Scientist: The target is a DUF177 domain-containing protein from a Clostridiaceae bacterium: MLIDIHALSHGRAASIEIETEIPAHELAVSLQEIRVDSPVHFVGRLTNAGRGAIHLEGTLSAELTGLCARCLVPVTRPVVVAISEMFRSGMTTDGAESADGSYGYRGYTLDLLPPLRDNLVLALPQRLLCREDCLGLCPVCGADRNTTTCGCATAEQND

The starting minibinder is: PTQVEIFQMELNELLAELKSEARYLEGKGMQGSDRYGIAKLSILKIHIYLFKLKSFPDGIVSEDLKRAINEFMEEVRTFLAQ

Backbone model:
């Protein structure tokens, strides 16, 4: 996701406002059971922080898909990530891992994907749940305890 | 032991446990399991946190700590490339 920052660098603008959708394949974020299959939405801005530094701030919104870890129903769960990251001039975007821990850009072109990808990965839960208080499946009959009261509950309640 | 040495000891132990879990599950053909996914995600998050920690001002993150962080990041990068 390349952004032209000429206006910011030359002082013609105080900020560059961004509202865009990023195809899921460009982020390439997946965990075996949790995927991002739909476009990710970003709303934010770039500001000149001086001396070649550019600040990115905004909100990344994504939908996580997978199976509930407790009852195995398919789930889609929204995730909203606050973004605040710094870019520094003179570093390449190759290998997103600069020696000083900042993201890089060259000339007047800045790539949003490295910081967005990293922050989305950090926001991934270890598991998806259909609801926070999911009761899961009955280990005896496999009934979904969230929608069914089975007699097996009395057979299994002794821990 | 110094604060950097304590950090190194604790992170070494954590990474060794996570890497061992991932390799064990790979040997069992369980790459589709929740356990495998959690181990791999945890390792990846550690890499990103280490990267972000390096961006803190020099008064907060010493050169010794930055060196240790870089060594851990290389270790994780090597592991994930396999």
């Amino acid at each position: 996701m390349l952004i032209d920052i000429h206006a910011l660098s030359h002082g013609r603008a105080a900020s560059i406002e961004i509202e865009t959708e990023i195809p899921a394949h460009e982020l390439a974020v997946s965990l075996q059971e949790i995927r991002v299959d739909s476009p990710v939405h970003f709303v934010g801005r770039l500001t000149n922080a001086g001396r070649g530094a550019i600040h990115l701030e905004g909100t990344l919104s994504a939908e996580l898909t997978g199976l509930c870890a407790r009852c195995l129903v398919p789930v889609t769960r929204p995730v909203v990530v606050a973004i605040s990251e710094m870019f520094r001039s003179g570093m390449t975007t190759d290998g997103a891992e600069s020696a000083d821990g900042s993201y890089g850009y060259r000339g007047y072109t800045l790539d949003l994907l490295p910081p967005l990808r990293d922050n989305l990965v950090l926001a991934l839960p270890q598991r998806l749940l259909c609801r926070e208080d999911c009761l899961g499946l009955c280990p005896v009959c496999g009934a979904d305890r969230n929608t069914t009261t089975c007699g097996c509950a009395t057979a299994e309640q002794n821990d | 032991p110094t604060q950097v040495e304590i950090f190194q000891m604790e992170l070494n132990e954590l990474l060794a446990e996570l890497k061992s879990e991932a390799r064990y599950l790979e040997g069992k053909g369980m790459q589709g399991s929740d356990r495998y996914g959690i181990a791999k995600l945890s390792i990846l998050k550690i890499h990103i946190y280490l990267f972000k920690l390096k961006s803190f001002p020099d008064g907060i993150v010493s050169e010794d700590l930055k060196r240790a962080i870089n060594e851990f990041m290389e270790e994780v990068r090597t592991f994930l490339a396999q």

Colleague: All the structures and outcomes here are model predictions, untested by experiment.

Scientist: What happens with M to K at position 9?

Colleague: It is predicted to be tolerated, with little change. Neither side chain at this first-helix position makes steady contact with the target. The starting design stays.

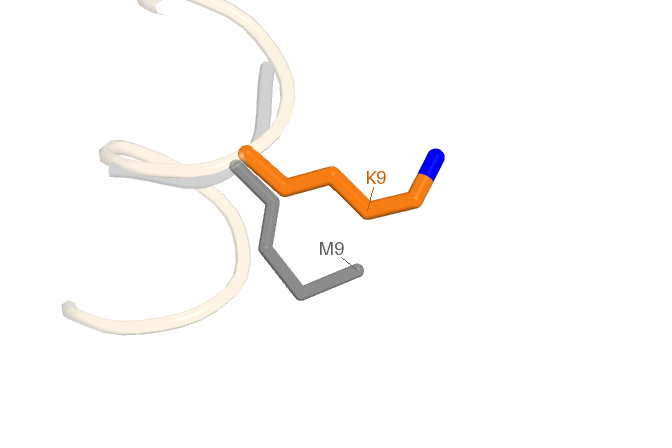
M to K at position 9, with the old side chain gray and the new orange; target residues would be blue, but none is near enough. The close-ups each come from a single predicted structure, whose polar contacts are dashed; some don't hold up in repeat predictions, and the text doesn't count them.

Scientist: And Q to E at position 3?

Colleague: Computed binding holds level. This first-helix residue also lacks steady target contact, before and after. The pose shifts and some contacts change, but the edit is not kept.

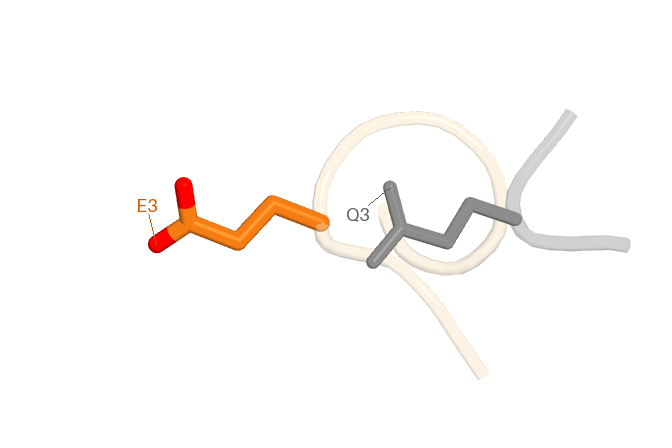
Q to E at position 3, with the old binder overlaid on the new pose and no target residue nearby.

Scientist: What about G to A at position 27 with S to F at position 42?

Colleague: The pair is predicted to be advantageous and becomes the best design so far. In the second helix, S42 only grazes target Q126, whereas the larger F42 rests against it. A27, in the first helix, newly brushes target N158. The pose shifts, bringing binder E21 and Y24 against target R127. Added packing and alanine's preference for helices could both help, but their effects cannot be separated.

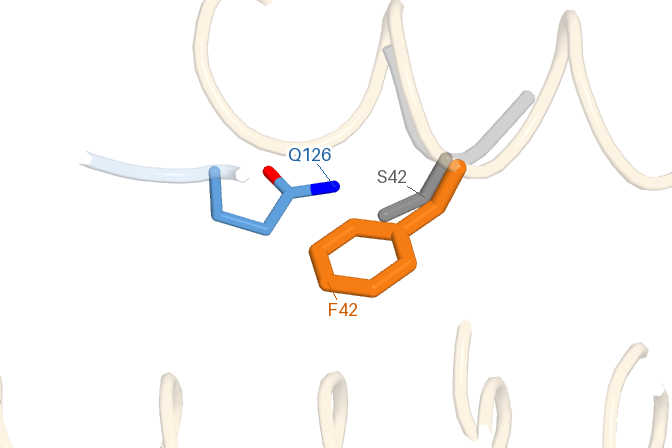
S to F at position 42, beside target Q126.

Scientist: Building on that, D to E at position 34?

Colleague: Computed binding goes up sharply, so E34 is carried forward. D34, in the second helix, has no steady partner. E34 forms a salt bridge with target R127 and a backbone hydrogen bond with target Q32, probably helped by its extra carbon of reach. Binder E21 and Y24 leave R127, while L44 regains target V121 and third-helix E75 engages target Q126.

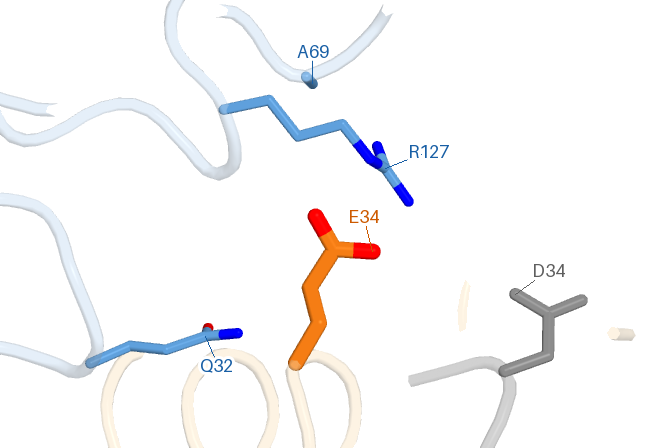
D to E at position 34, with target Q32, A69 and R127 and the old binder overlaid on the new pose.

Scientist: Suppose we combine E to D at position 34 with K to F at position 45?

Colleague: That is predicted to be severely damaging, leaving no reliable pose. Besides undoing the previous edit, it removes a second-helix lysine that lies against target V121 and L122 and hydrogen-bonds to the backbone of L122 and L124. Phenylalanine's ring cannot make those bonds. D34 is compatible with a pose in earlier designs, so F45 probably causes the added trouble.

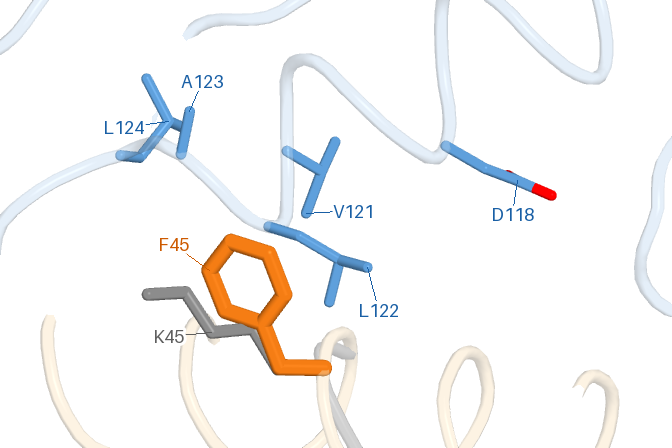
K to F at position 45, overlaid on the earlier pose, with target D118 and V121 through L124.

Scientist: How does L to R at position 44 fare?

Colleague: Computed binding goes down steeply, and the binder cannot be placed with confidence. L44, in the second helix, leans on target V121. A long, charged side chain probably suits that nonpolar contact poorly.

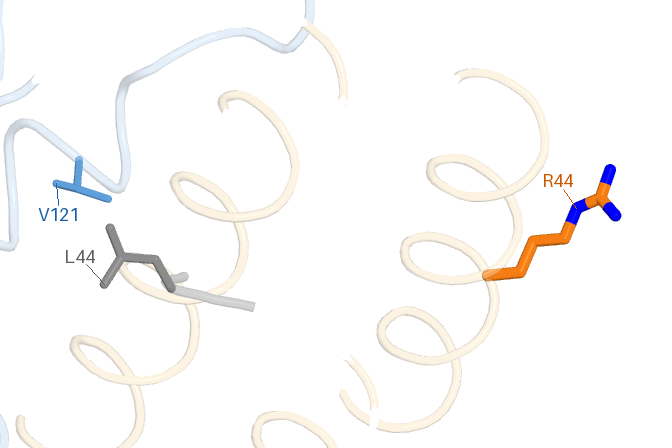
L to R at position 44, overlaid on the earlier pose, beside target V121.

Scientist: What of I to V at position 48 plus F to L at position 51?

Colleague: Together they are predicted to be very damaging, with no dependable pose. Along the second helix, I48 meets target D118, V121 and L122, while F51 covers target G95, S98 and G101 through Y103. Both replacements are hydrophobic but smaller, so they may leave gaps. Either or both could be responsible.

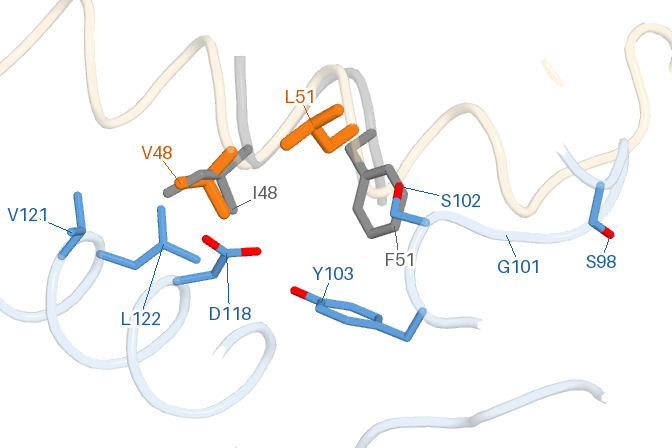
I to V at position 48 and F to L at position 51, with target S98, G101 through Y103, D118, V121 and L122.

Scientist: And L to I at position 41?

Colleague: Computed binding goes down. From the second helix, L41 touches both target L31 and L124. Isoleucine keeps L31 but trades L124 for Q32. The size is identical, so branching nearer the backbone seems to be the problem.

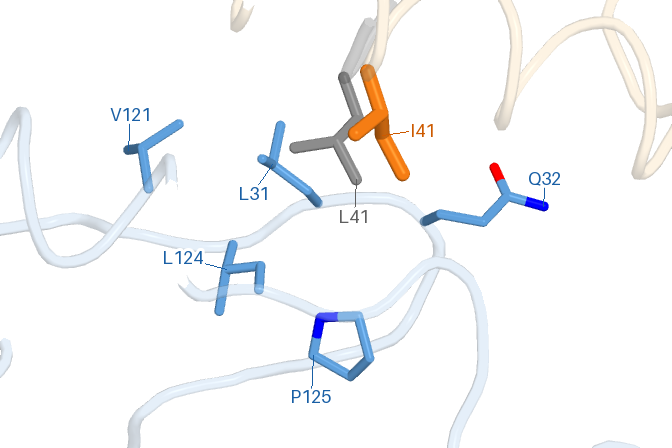
L to I at position 41, among target L31, Q32, V121, L124 and P125.

Scientist: How about I to R at position 38 with L to K at position 41?

Colleague: The candidate is predicted to be heavily damaging, and its pose is uncertain. I38, also in the second helix, normally sits against target Q126. Lysine at 41 would bring charge to the target's leucines, and arginine at 38 might repel target R127, though neither effect is isolated.

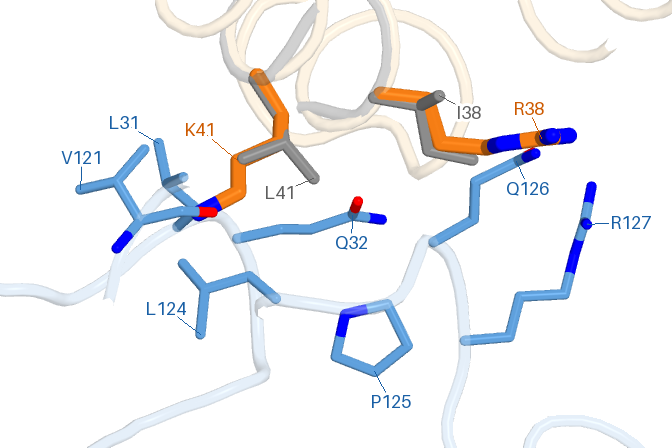
I to R at position 38 and L to K at position 41, overlaid on the earlier pose, with target residues including L31, L124, Q126 and R127.

Scientist: What if L to K at position 41 comes with S to H at position 33?

Colleague: Computed binding again goes down a long way, without a trustworthy pose. Binder S33 is a loop residue with no steady target contact, so suspicion falls on the lysine shared by both candidates.

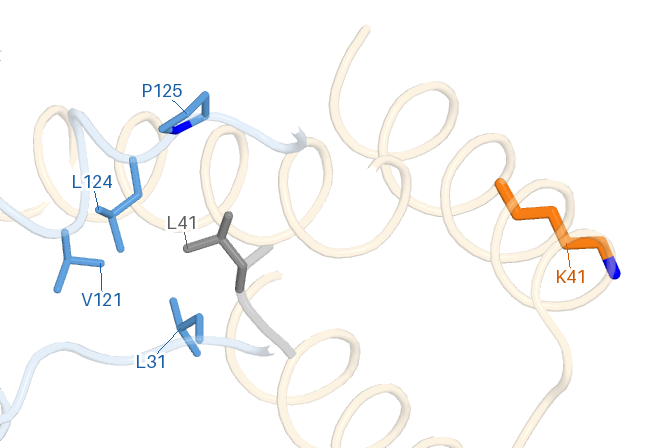
L to K at position 41, overlaid on the earlier pose, with target L31, V121, L124 and P125.

Scientist: What does K to Y at position 52 do?

Colleague: It is predicted to be highly damaging, and no convincing pose emerges. K52, in the second helix, pairs its charge with target E85 and lays its carbon chain against target L122. Tyrosine cannot supply the salt bridge, and its ring may fit poorly.

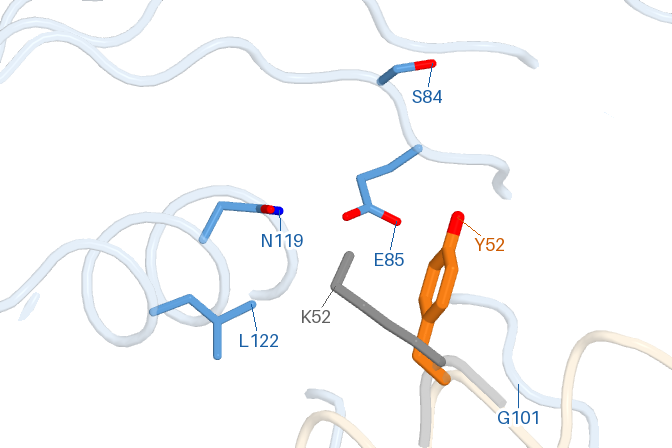
K to Y at position 52, overlaid on the earlier pose, with target S84, E85, G101, N119 and L122.

Scientist: And L to V at position 41?

Colleague: Down goes computed binding. Valine keeps target L31 but, like isoleucine, misses L124, which suggests that reach matters here. The salt bridge between binder E34 and target R127 also disappears.

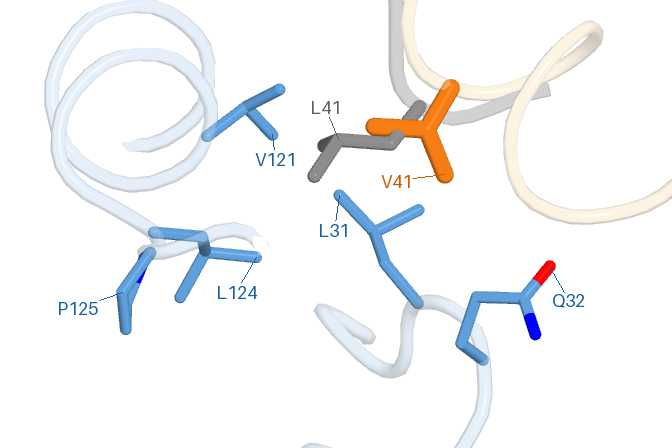
L to V at position 41, among target L31, Q32, V121, L124 and P125.

Scientist: What about K to Y at position 54?

Colleague: This is predicted to be tolerated, without a clear gain, so lysine stays. The second-helix side chain swaps contact with target A99 for neighboring D100. That target loop seems to accept quite different partners.

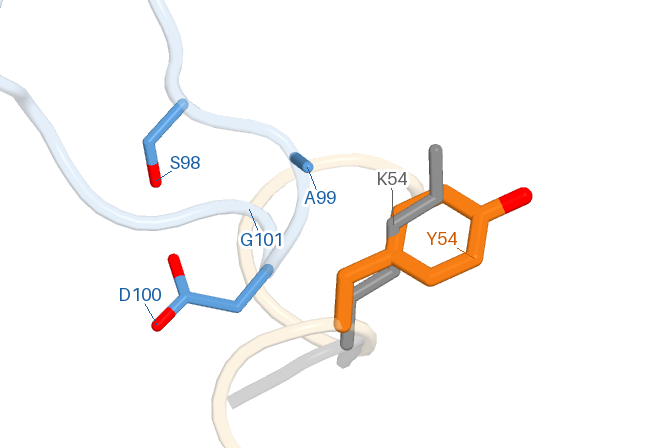
K to Y at position 54, beside target S98 through G101.

Scientist: And I to P at position 38?

Colleague: Computed binding goes down substantially. Packing against target Q126 gives way to a backbone hydrogen bond with it. Binder E21 and Y24 return to target R127, but E34 loses its salt bridge and E75 leaves Q126. Proline may distort the helix and unsettle those neighbors.

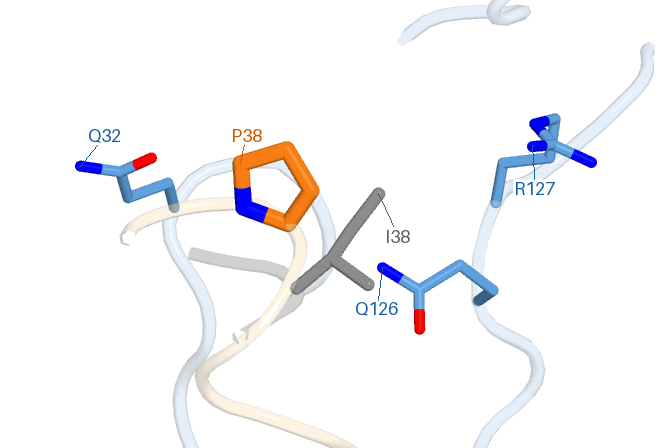
I to P at position 38, with target Q32, Q126 and R127.

Scientist: How do K to L at position 52 and K to M at position 54 fare together?

Colleague: They are predicted to be badly damaging, with the pose left unresolved. Since position 54 accepts tyrosine, the likelier cause is position 52, where leucine cannot pair with target E85. Methionine's share remains unknown.

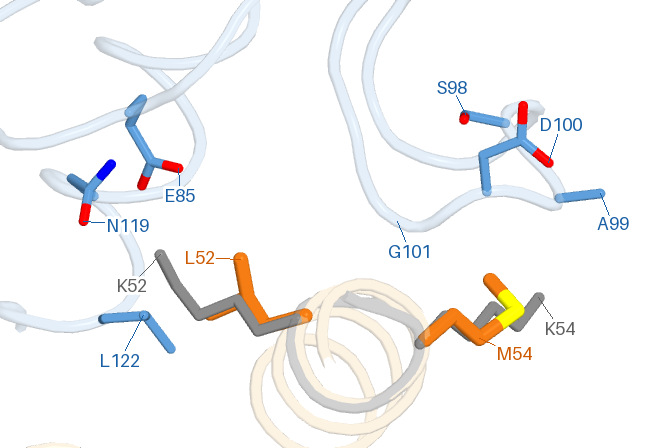
K to L at position 52 and K to M at position 54, overlaid on the earlier pose, with target residues including E85, A99 and L122.

Scientist: What about L to R at position 41?

Colleague: Computed binding goes down drastically, and no placement is reliable. This single edit supports the inference that positive charge is unwelcome beside target L31 and L124.

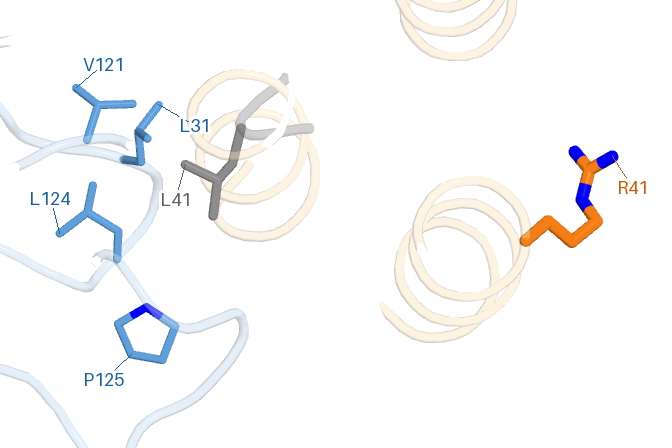
L to R at position 41, overlaid on the earlier pose, with target L31, V121, L124 and P125.

Scientist: And L to M at position 41 with F to Y at position 42?

Colleague: The pair is predicted to be tolerated, and the best design so far stands. M41 leaves the target's leucines for Q126, and Y42 replaces packing on Q126 with a hydrogen bond. Binder I38 gains a backbone hydrogen bond with target Q32, while E75 loses Q126. Gains may offset losses, so methionine alone is not necessarily harmless.

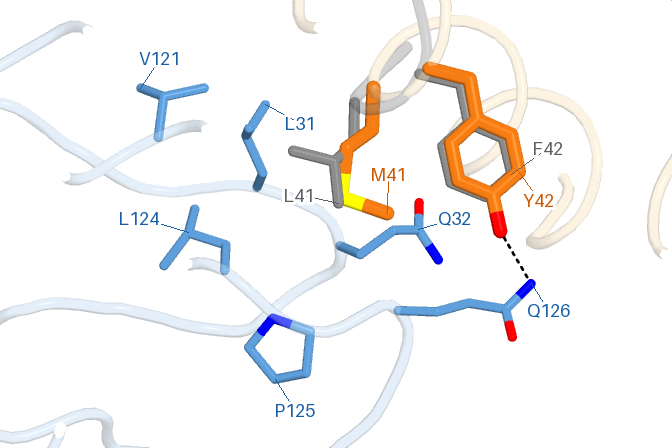
L to M at position 41 and F to Y at position 42, with target residues including L31, Q32, L124 and Q126.

Scientist: What happens with Q to K at position 31 and S to R at position 55?

Colleague: Computed binding goes up, and both edits are kept. Binder position 31, in a loop, has no steady contact either way. In the second helix, S55 only skims target D100 and G101, whereas R55 reaches target E85 for a salt bridge, rests on G101 and hydrogen-bonds to its backbone. Binder K54 also gains a hydrogen bond to the backbone of target S98. Arginine is the likelier contributor, though it is not isolated.

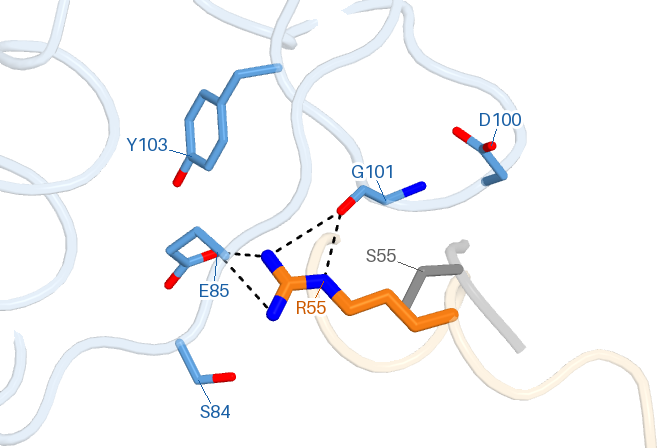
S to R at position 55, with target S84, E85, D100, G101 and Y103.

Scientist: Which design is best overall?

Colleague: That last candidate, with A27, K31, E34, F42 and R55. Its interface is confidently modelled, and its predicted binding is far better than the start's: PTQVEIFQMELNELLAELKSEARYLEAKGMKGSERYGIAKLFILKIHIYLFKLKRFPDGIVSEDLKRAINEFMEEVRTFLAQ

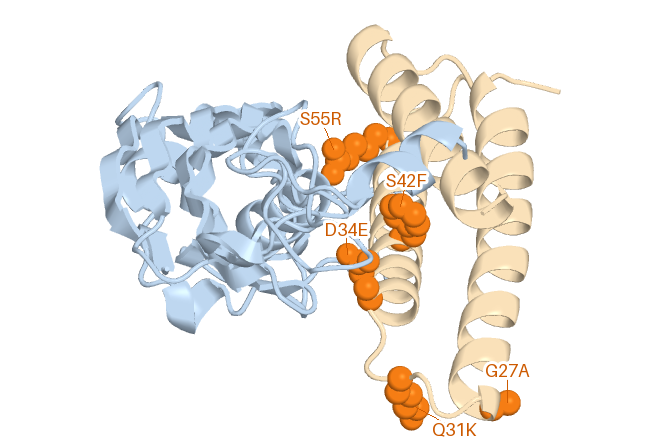
The final complex, with the target pale blue, the binder pale orange and the changed side chains as orange spheres.

Scientist: So what does this target want from a binder?

Colleague: The predictions favor a helix with a well-fitted hydrophobic face: L41 against target L31 and L124, L44 and I48 around target V121 and L122, and F51 over target G101 through Y103. Binder K45 adds hydrogen bonds to the target backbone, while I38, F42 and E75 meet target Q126. Complementary charges flank this face, with E34 for target R127, and K52 and R55 for target E85.

Binder positions 3, 9 and 54 appear more forgiving. The predictions argue against positive charge at 41 or 44, isoleucine or valine at 41, proline at 38, shortening E34, shrinking 48 and 51 together, and giving up the lysines at 45 or 52.